Scientist: The site on this target, an SDR family NAD(P)-dependent oxidoreductase from Myxococcia, mixes aromatic and aliphatic side chains with polar groups. How does a 65-residue minibinder cover the greasy parts without stranding the polar ones?
The target: MSALEGKLAVVTGATSGIGAALVDRLTARRDRGADMPDVSDDERSRSERYLDELFGPGAGACHSAFLDRLPPPLRDMLHGYHVLESDTRHLSIAENYLLGMTVLCAQRSWGPAAMFAKTLVHLGVPRAKLLEAIARLAMWVGGITAAEAASHIQRALAEYDQHGPASLDAWFPKVAP
The starting binder: MSIDDEDDEDVTLRIDGDEVIIAVDGKEVIFIRPNEKGKLEVYNPKGEKEYPNIHSLLYLLKKAA

Folding the sequences together gives this model.
Amino acid sequence: MSALEGKLAVVTGATSGIGAALVDRLTARRDRGADMPDVSDDERSRSERYLDELFGPGAGACHSAFLDRLPPPLRDMLHGYHVLESDTRHLSIAENYLLGMTVLCAQRSWGPAAMFAKTLVHLGVPRAKLLEAIARLAMWVGGITAAEAASHIQRALAEYDQHGPASLDAWFPKVAP
Amino acid sequence: MSIDDEDDEDVTLRIDGDEVIIAVDGKEVIFIRPNEKGKLEVYNPKGEKEYPNIHSLLYLLKKAA
């Protein structure tokens, strides 16, 4: 029971209020969009283009094929999240991903943090910048969490060294079925 | 090198209408369903509402697929 509770807390990110705020914004946006023709198709197209720009041709279509297996409310919400993620104003996409990597580490969401680290290296962000961000995380969440994050992030970078962009395929496959 | 990330966790997905249920090692741990306004809500096995990071949730959904 306690081991399962620990896994549940890691999996759910139970400490994050920011994720809930983003879900609420997307849900409210979707309610307004119900009165506008083609809103979900527009968000799907924008989502797919964004993923193609990040991960290469076909990534968006493969991701959409996965999302099509989910109930429509969840599918549409996830497309909207990718659109919001792409809609940076004062931050670059790389800066937004660096912020996201540190937040995911603080939440001890290691799988997604590892994928964000691989994405950052894929975008050409220097590894020294990732490691400095993790080192500075100690100021905010303490040295034990920052050391654990460094271990997970360095493992992710080693996987990227070994497999290259293919190590991202489990997250965002590039070729549509 | 890729072997070092071996976890034997069995993550599975069950879809029941508009509800998505995630199980880890055969135990259902996450329940995602719309409320009456169409807003998605996430629940734990005790029926308590959760507020997960959306990327953590997406990662788990993809791992189950």
């Amino acid at each position: 029971m306690s081991a399962l509770e620990g896994k549940l807390a890691v999996v759910t990110g139970a400490t994050s209020g920011i994720g809930a705020a983003l879900v609420d914004r997307l849900t409210a946006r979707r309610d307004r969009g119900a009165d506008m023709p083609d809103v979900s198709d527009d968000e799907r197209s924008r989502s797919e283009r964004y993923l193609d720009e990040l991960f290469g041709p076909g990534a968006g279509a493969c991701h959409s094929a996965f999302l099509d297996r989910l109930p429509p409310p969840l599918r549409d919400m996830l497309h909207g999240y990718h659109v919001l993620e792409s809609d940076t104003r004062h931050l670059s996409i790389a800066e937004n991903y660096l912020l996201g990597m540190t937040v995911l580490c603080a939440q001890r969401s290691w799988g997604p943090a590892a994928m964000f680290a691989k994405t950052l290296v894929h975008l050409g962000v220097p590894r020294a910048k990732l490691l400095e961000a993790i080192a500075r995380l100690a100021m905010w969440v303490g040295g034990i969490t920052a050391a654990e994050a460094a271990s997970h992030i360095q493992r992710a970078l080693a996987e990227y060294d070994q497999h290259g962009p293919a190590s991202l395929d489990a997250w965002f496959p590039k070729v549509a079925p | 090198m890729s072997i070092d990330d071996e976890d034997d966790e069995d993550v599975t997905l069950r879809i029941d209408g508009d509800e998505v249920i995630i199980a880890v090692d055969g135990k259902e741990v996450i329940f995602i369903r719309p409320n009456e306004k169409g807003k998605l809500e996430v629940y734990n096995p005790k029926g308590e509402k959760e507020y997960p990071n959306i990327h953590s949730l997406l990662y788990l959904l993809k791992k189950a697929a």

Colleague: Its helix lies along the target's Phe66, Leu78, Phe116 and Trp171 and hydrogen-bonds to Glu85 and Ser109, while its strands cover the target's Pro71, Pro73 and Leu74. All structures and effects on binding here are computed predictions, not laboratory measurements. Each round mutates the template, the best binder so far.

Scientist: Take L40V with H55Y. Leu40 touches the target's Pro73, Leu74 and Met77; His55 hydrogen-bonds to its Glu85 and meets Phe116.

Colleague: The pair is superior by the score and becomes the template. Both keep their partners, and binder Ile32 and Leu61 gain the target's Leu74. Tyrosine plausibly suits a spot needing both a donor and a ring, but neither mutation is isolated.

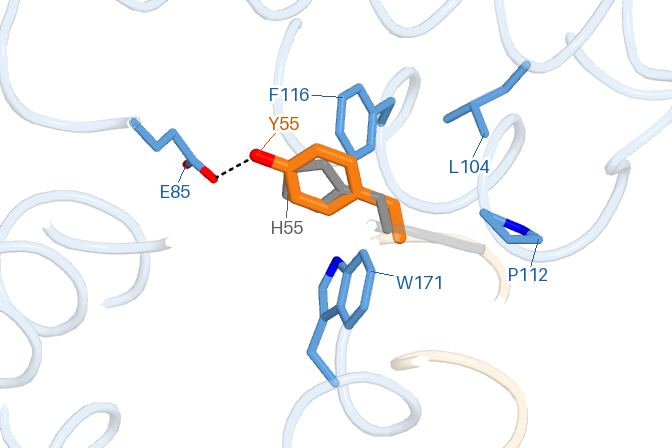
H55Y, with the old side chain gray, the new one orange, and target residues including Glu85 and Phe116 blue. Only one of the repeated predictions is pictured each time, with dashes for its possible hydrogen bonds; the text counts only contacts that most of the models share.

Scientist: What about L58F? Leu58, in the helix, now rests against the target's His63 and Trp171.

Colleague: It is inferior by the score. Phenylalanine trades Trp171 for the target's Leu78, and binder Lys62 loses its hydrogen bond to His63. The ring may be too bulky here.

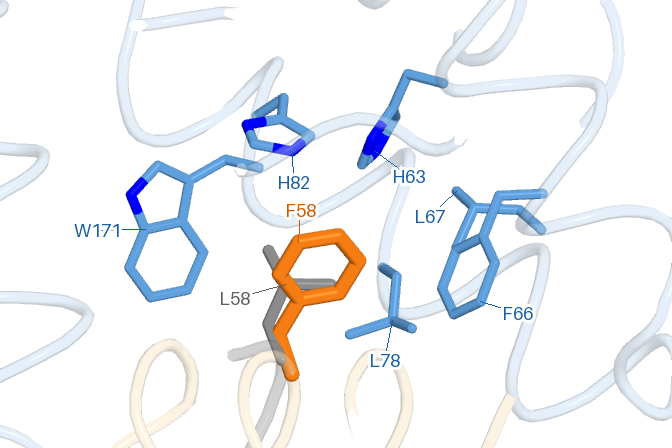
L58F among target His63, Leu78 and Trp171.

Scientist: Next come E6Q, D8E, V20I and P52A. Val20 contacts the target's Pro71 and Leu74, Pro52 grazes its Val11 and Thr12, and the others have no steady partner.

Colleague: This set is far inferior. No reliable placement emerges, so contacts cannot explain why.

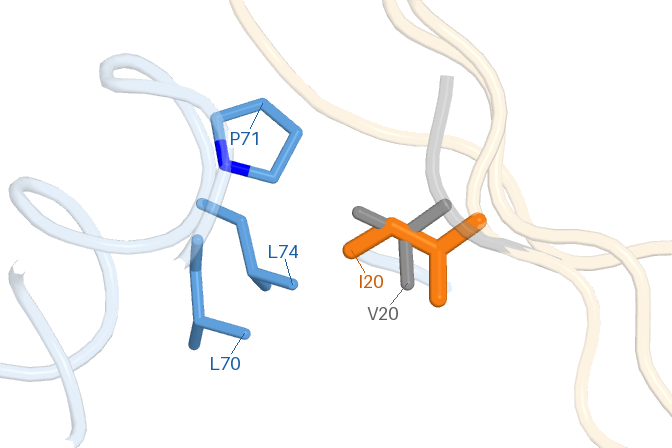
V20I near target Leu70, Pro71 and Leu74.

Scientist: And Y51P, where the loop's Tyr51 leans on the target's Ser16?

Colleague: By the score, far inferior. Proline meets the target's Thr15 instead, and binder Leu61 loses Leu74. Proline's constrained backbone probably distorts the loop leading into the helix.

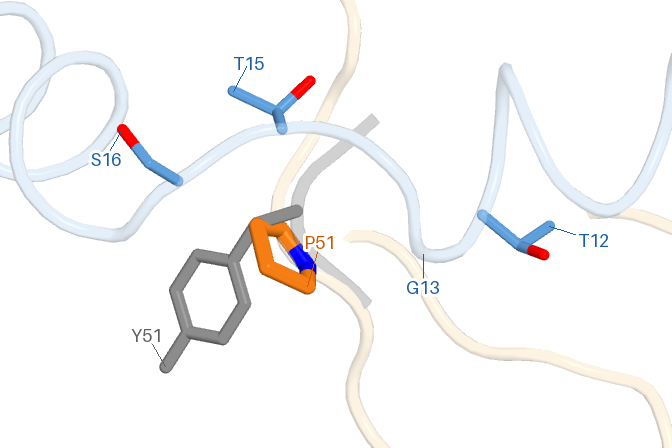
Y51P beside target Thr15 and Ser16.

Scientist: Consider I15V, F31R, V40P and K62Q. Ile15 touches the target's Pro71, Val40 its Pro73 patch, and Phe31 nothing steadily. Lys62 lies against the target's Phe66, Trp171 and Pro173, hydrogen-bonding to His63 and the Trp171 backbone.

Colleague: The result is far inferior. Most contacts survive, though Gln62 lacks the His63 bond. Proline in a strand, or arginine replacing a hydrophobic residue, could strain the binder's fold.

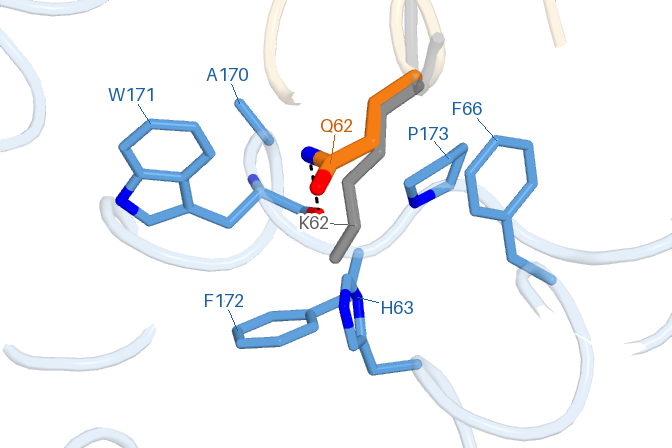
K62Q with target His63, Phe66 and Trp171.

Scientist: How about V20Y, Y51T, L60M and L61M? On the target, Val20 meets Pro71 and Leu74, Tyr51 meets Ser16, Leu60 meets Val11, and Leu61 meets Phe66, Leu70 and Leu74.

Colleague: They score as far inferior, and the binder's position becomes too uncertain to read contacts or single out a cause.

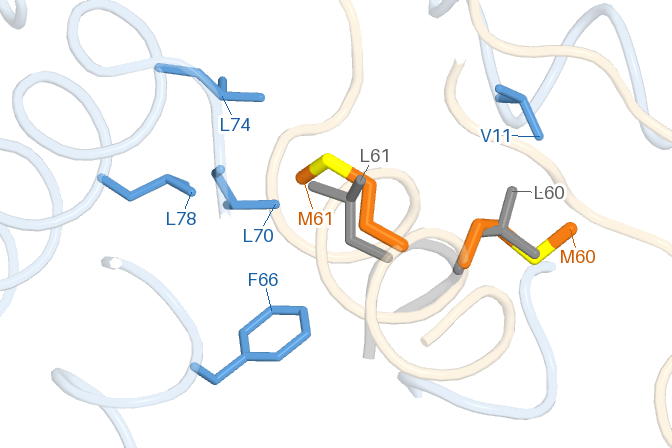
L61M and L60M near target Val11, Phe66 and Leu74.

Scientist: Now D7M, P34V, S56T and K62L. Asp7 has no steady partner, Pro34 touches the target's Pro73, and Ser56 hydrogen-bonds to its Ser109. Lys62 bonds to the target's His63 and Trp171, beside Phe66 and Pro173.

Colleague: Superior by the score, so all four enter the template. The binder repositions, Val34 keeps Pro73, Thr56 keeps the Ser109 bond, and Met7 stays free. Leu62 gives up lysine's hydrogen bonds but touches the same residues. That largely nonpolar pocket may prefer an uncharged occupant, though the credit is shared.

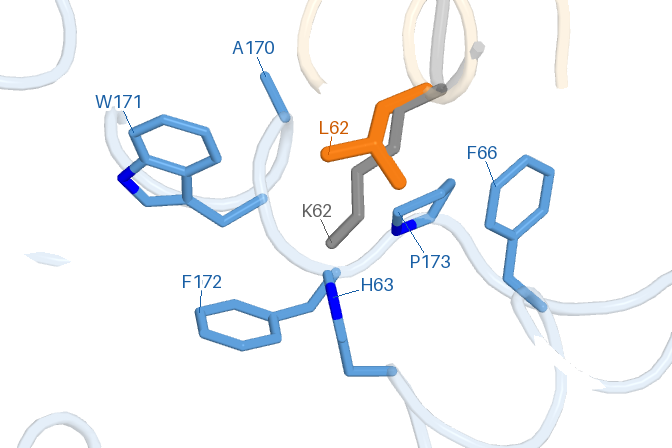
K62L among target His63, Phe66, Trp171 and Pro173.

Scientist: What of D4N and G38M? Asp4 skims the target's Trp110 and His152, and Gly38 its Pro73.

Colleague: The score is essentially level, and the template stands. The binder shifts, leaving Asn4 without a partner and Met38 against Pro73. That peripheral contact apparently adds little.

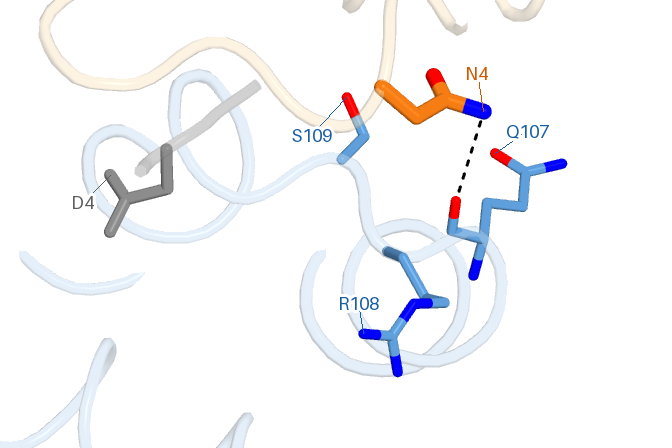
D4N near target Gln107, Arg108 and Ser109, with the old binder overlaid on the new pose.

Scientist: Then L13M, in the first strand, where Leu13 only brushes the target's Leu70?

Colleague: That is superior by the score and is carried forward. With some repositioning, Met13 settles against the target's Phe66 and Leu70. Its longer, flexible chain likely reaches hydrophobic surface that branched leucine cannot.

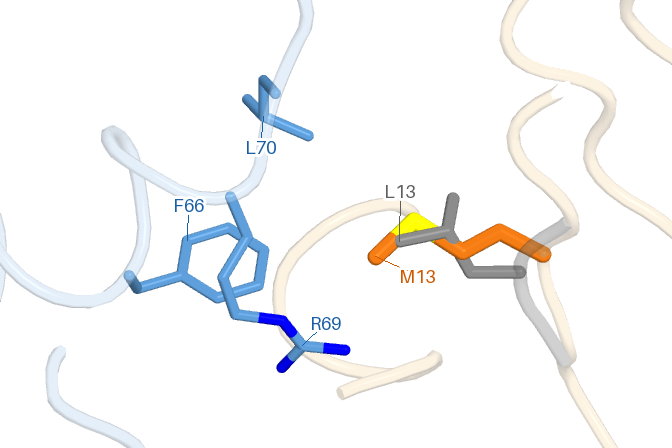
L13M beside target Phe66, Arg69 and Leu70.

Scientist: Suppose D4L accompanies Y51P. Asp4 now has no steady contact, and Tyr51 grazes the target's Ala9.

Colleague: Together they are inferior. The binder moves, Leu4 reaches the target's Ser109 and Pro112, and binder Asp5 and Met7 engage Trp110, while Pro51 has no partner. Added contacts evidently need not improve predicted binding.

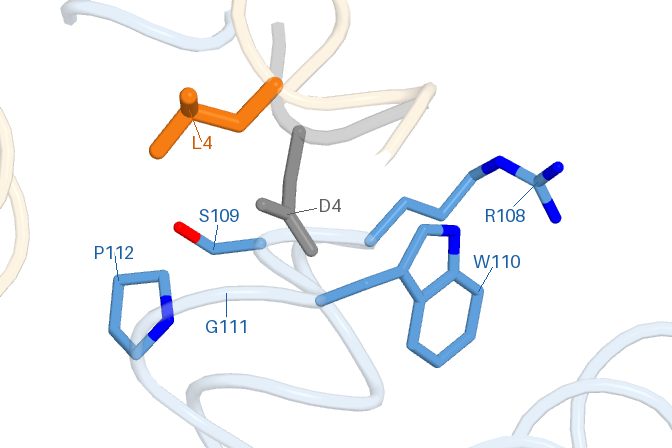
D4L with target Ser109, Trp110 and Pro112.

Scientist: And D4L alone, replacing that same unengaged aspartate?

Colleague: It is about even by the score, so the template stays. The binder shifts, but Leu4 finds no lasting partner. This points to Pro51 as the previous round's liability.

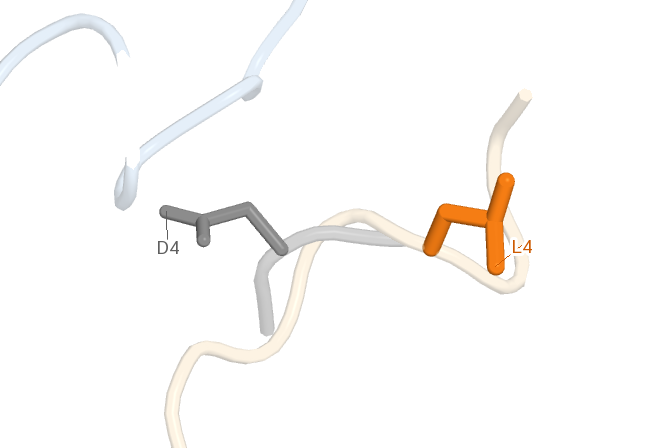
D4L, with the old binder overlaid on the new pose and no target residue close enough to draw.

Scientist: Next are I3T, E50L, Y55A and L62F. Ile3 and Glu50 are free, Tyr55 holds the target's Glu85 and Phe116, and Leu62 occupies the pocket by its Trp171.

Colleague: The combination is inferior by the score. In an altered placement, Phe62 keeps leucine's partners. Ala55 touches the target's Leu104 and Phe116 but cannot hydrogen-bond to Glu85, a plausible cost that is not isolated.

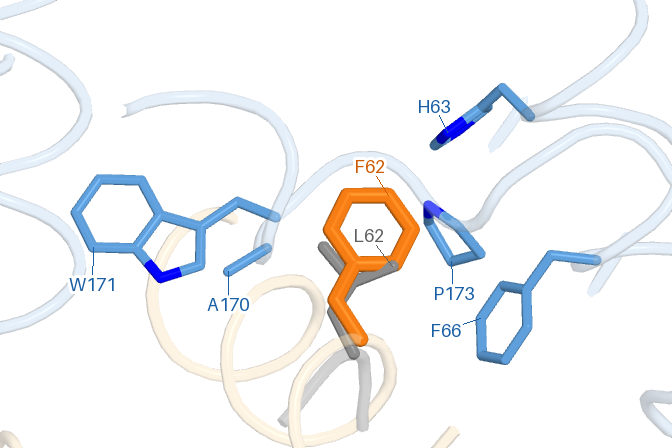
L62F among target His63, Phe66 and Trp171.

Scientist: What about D4E, V20L, L58Y and L60V? Val20 touches the target's Pro71, and Leu58 its His63 and Trp171; Asp4 and Leu60 lack steady partners.

Colleague: Far inferior. Tyr58 hydrogen-bonds to His63 and adds the target's Phe66 and Leu78, but the binder is displaced: Met13 loses Phe66, Ile15 loses Pro71, and Leu62 loses His63. As with phenylalanine, a ring at 58 may crowd out its neighbours.

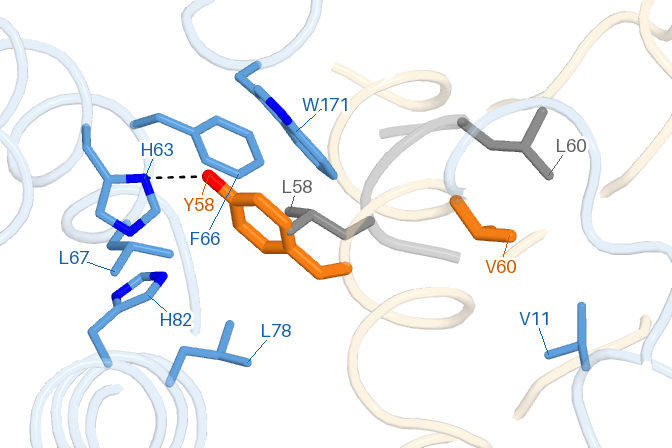
L58Y and L60V with target Val11, His63, Leu78 and Trp171.

Scientist: Take V20L with Y59L. Val20 sits on the target's Pro71, and Tyr59 covers its Gly111, Pro112 and Met115.

Colleague: The score puts this far below the template, another inferior design. Leu59 leaves that patch for the target's Trp171, and Leu20 makes only glancing contact. As the binder moves, Met13, Ile15 and Ile32 each lose a partner. Tyrosine's broad face may be needed, but both V20L designs lose the same Met13 and Ile15 contacts, so either mutation could be responsible.

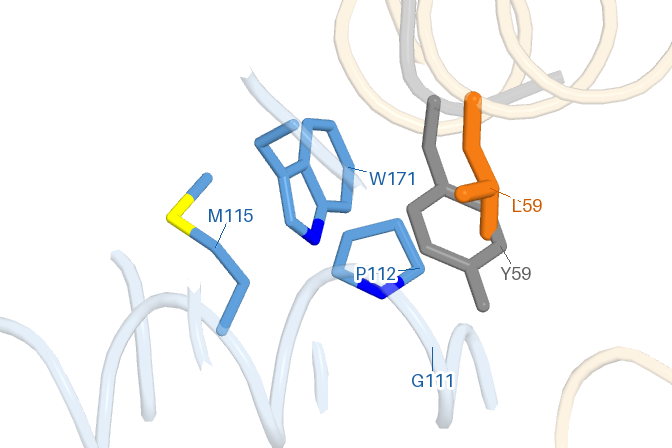
Y59L near target Gly111, Pro112, Met115 and Trp171.

Scientist: And E50Q with Y51E? Glu50 is free, and Tyr51 just reaches the target's Ala9.

Colleague: Neither superior nor inferior to any real degree, so the template is kept. The binder shifts, and neither new residue engages the target. Tyrosine seems dispensable at 51, which supports a backbone explanation for proline's cost.

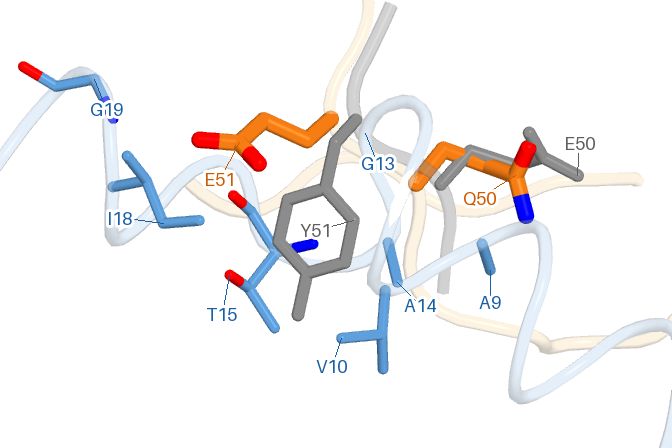
Y51E and E50Q near target Ala9, Val10 and Thr15.

Scientist: Which design is best overall, and what does this target want?

Colleague: The best carries D7M, L13M, P34V, L40V, H55Y, S56T and K62L. It is far superior to the start by the score, with a confidently predicted interface.
Its sequence: MSIDDEMDEDVTMRIDGDEVIIAVDGKEVIFIRVNEKGKVEVYNPKGEKEYPNIYTLLYLLLKAA

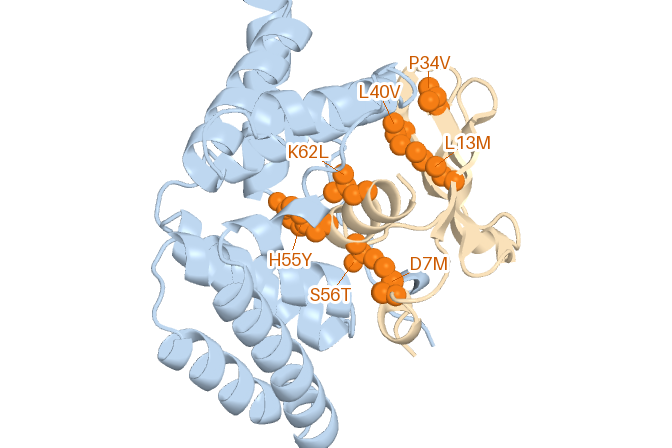
The whole final complex, with the target pale blue, the binder pale orange, and side chains differing from the start as orange spheres.

Colleague: The predictions favor aliphatic residues around the target's Phe66, Leu70 and Trp171: binder Leu58, Leu61, Leu62 and, with the clearest evidence, Met13. Binder Ile15, Val20, Ile32, Val34 and Val40 cover the target's Pro71 to Met77 stretch, while Ile54 meets its Leu78 and Tyr81. Binder Tyr59 offers a ring to the target's Pro112 and Met115, and Asn53, Tyr55 and Thr56 supply hydrogen bonds to its Gln107, Glu85 and Ser109.

They disfavor proline at binder position 51 and aromatic rings at 58. Enlarging Val20 or shrinking Tyr55 or Tyr59 also looks risky, though those changes never appear alone. Extra contacts help little in these predictions when they are peripheral or displace the existing hydrophobic fit.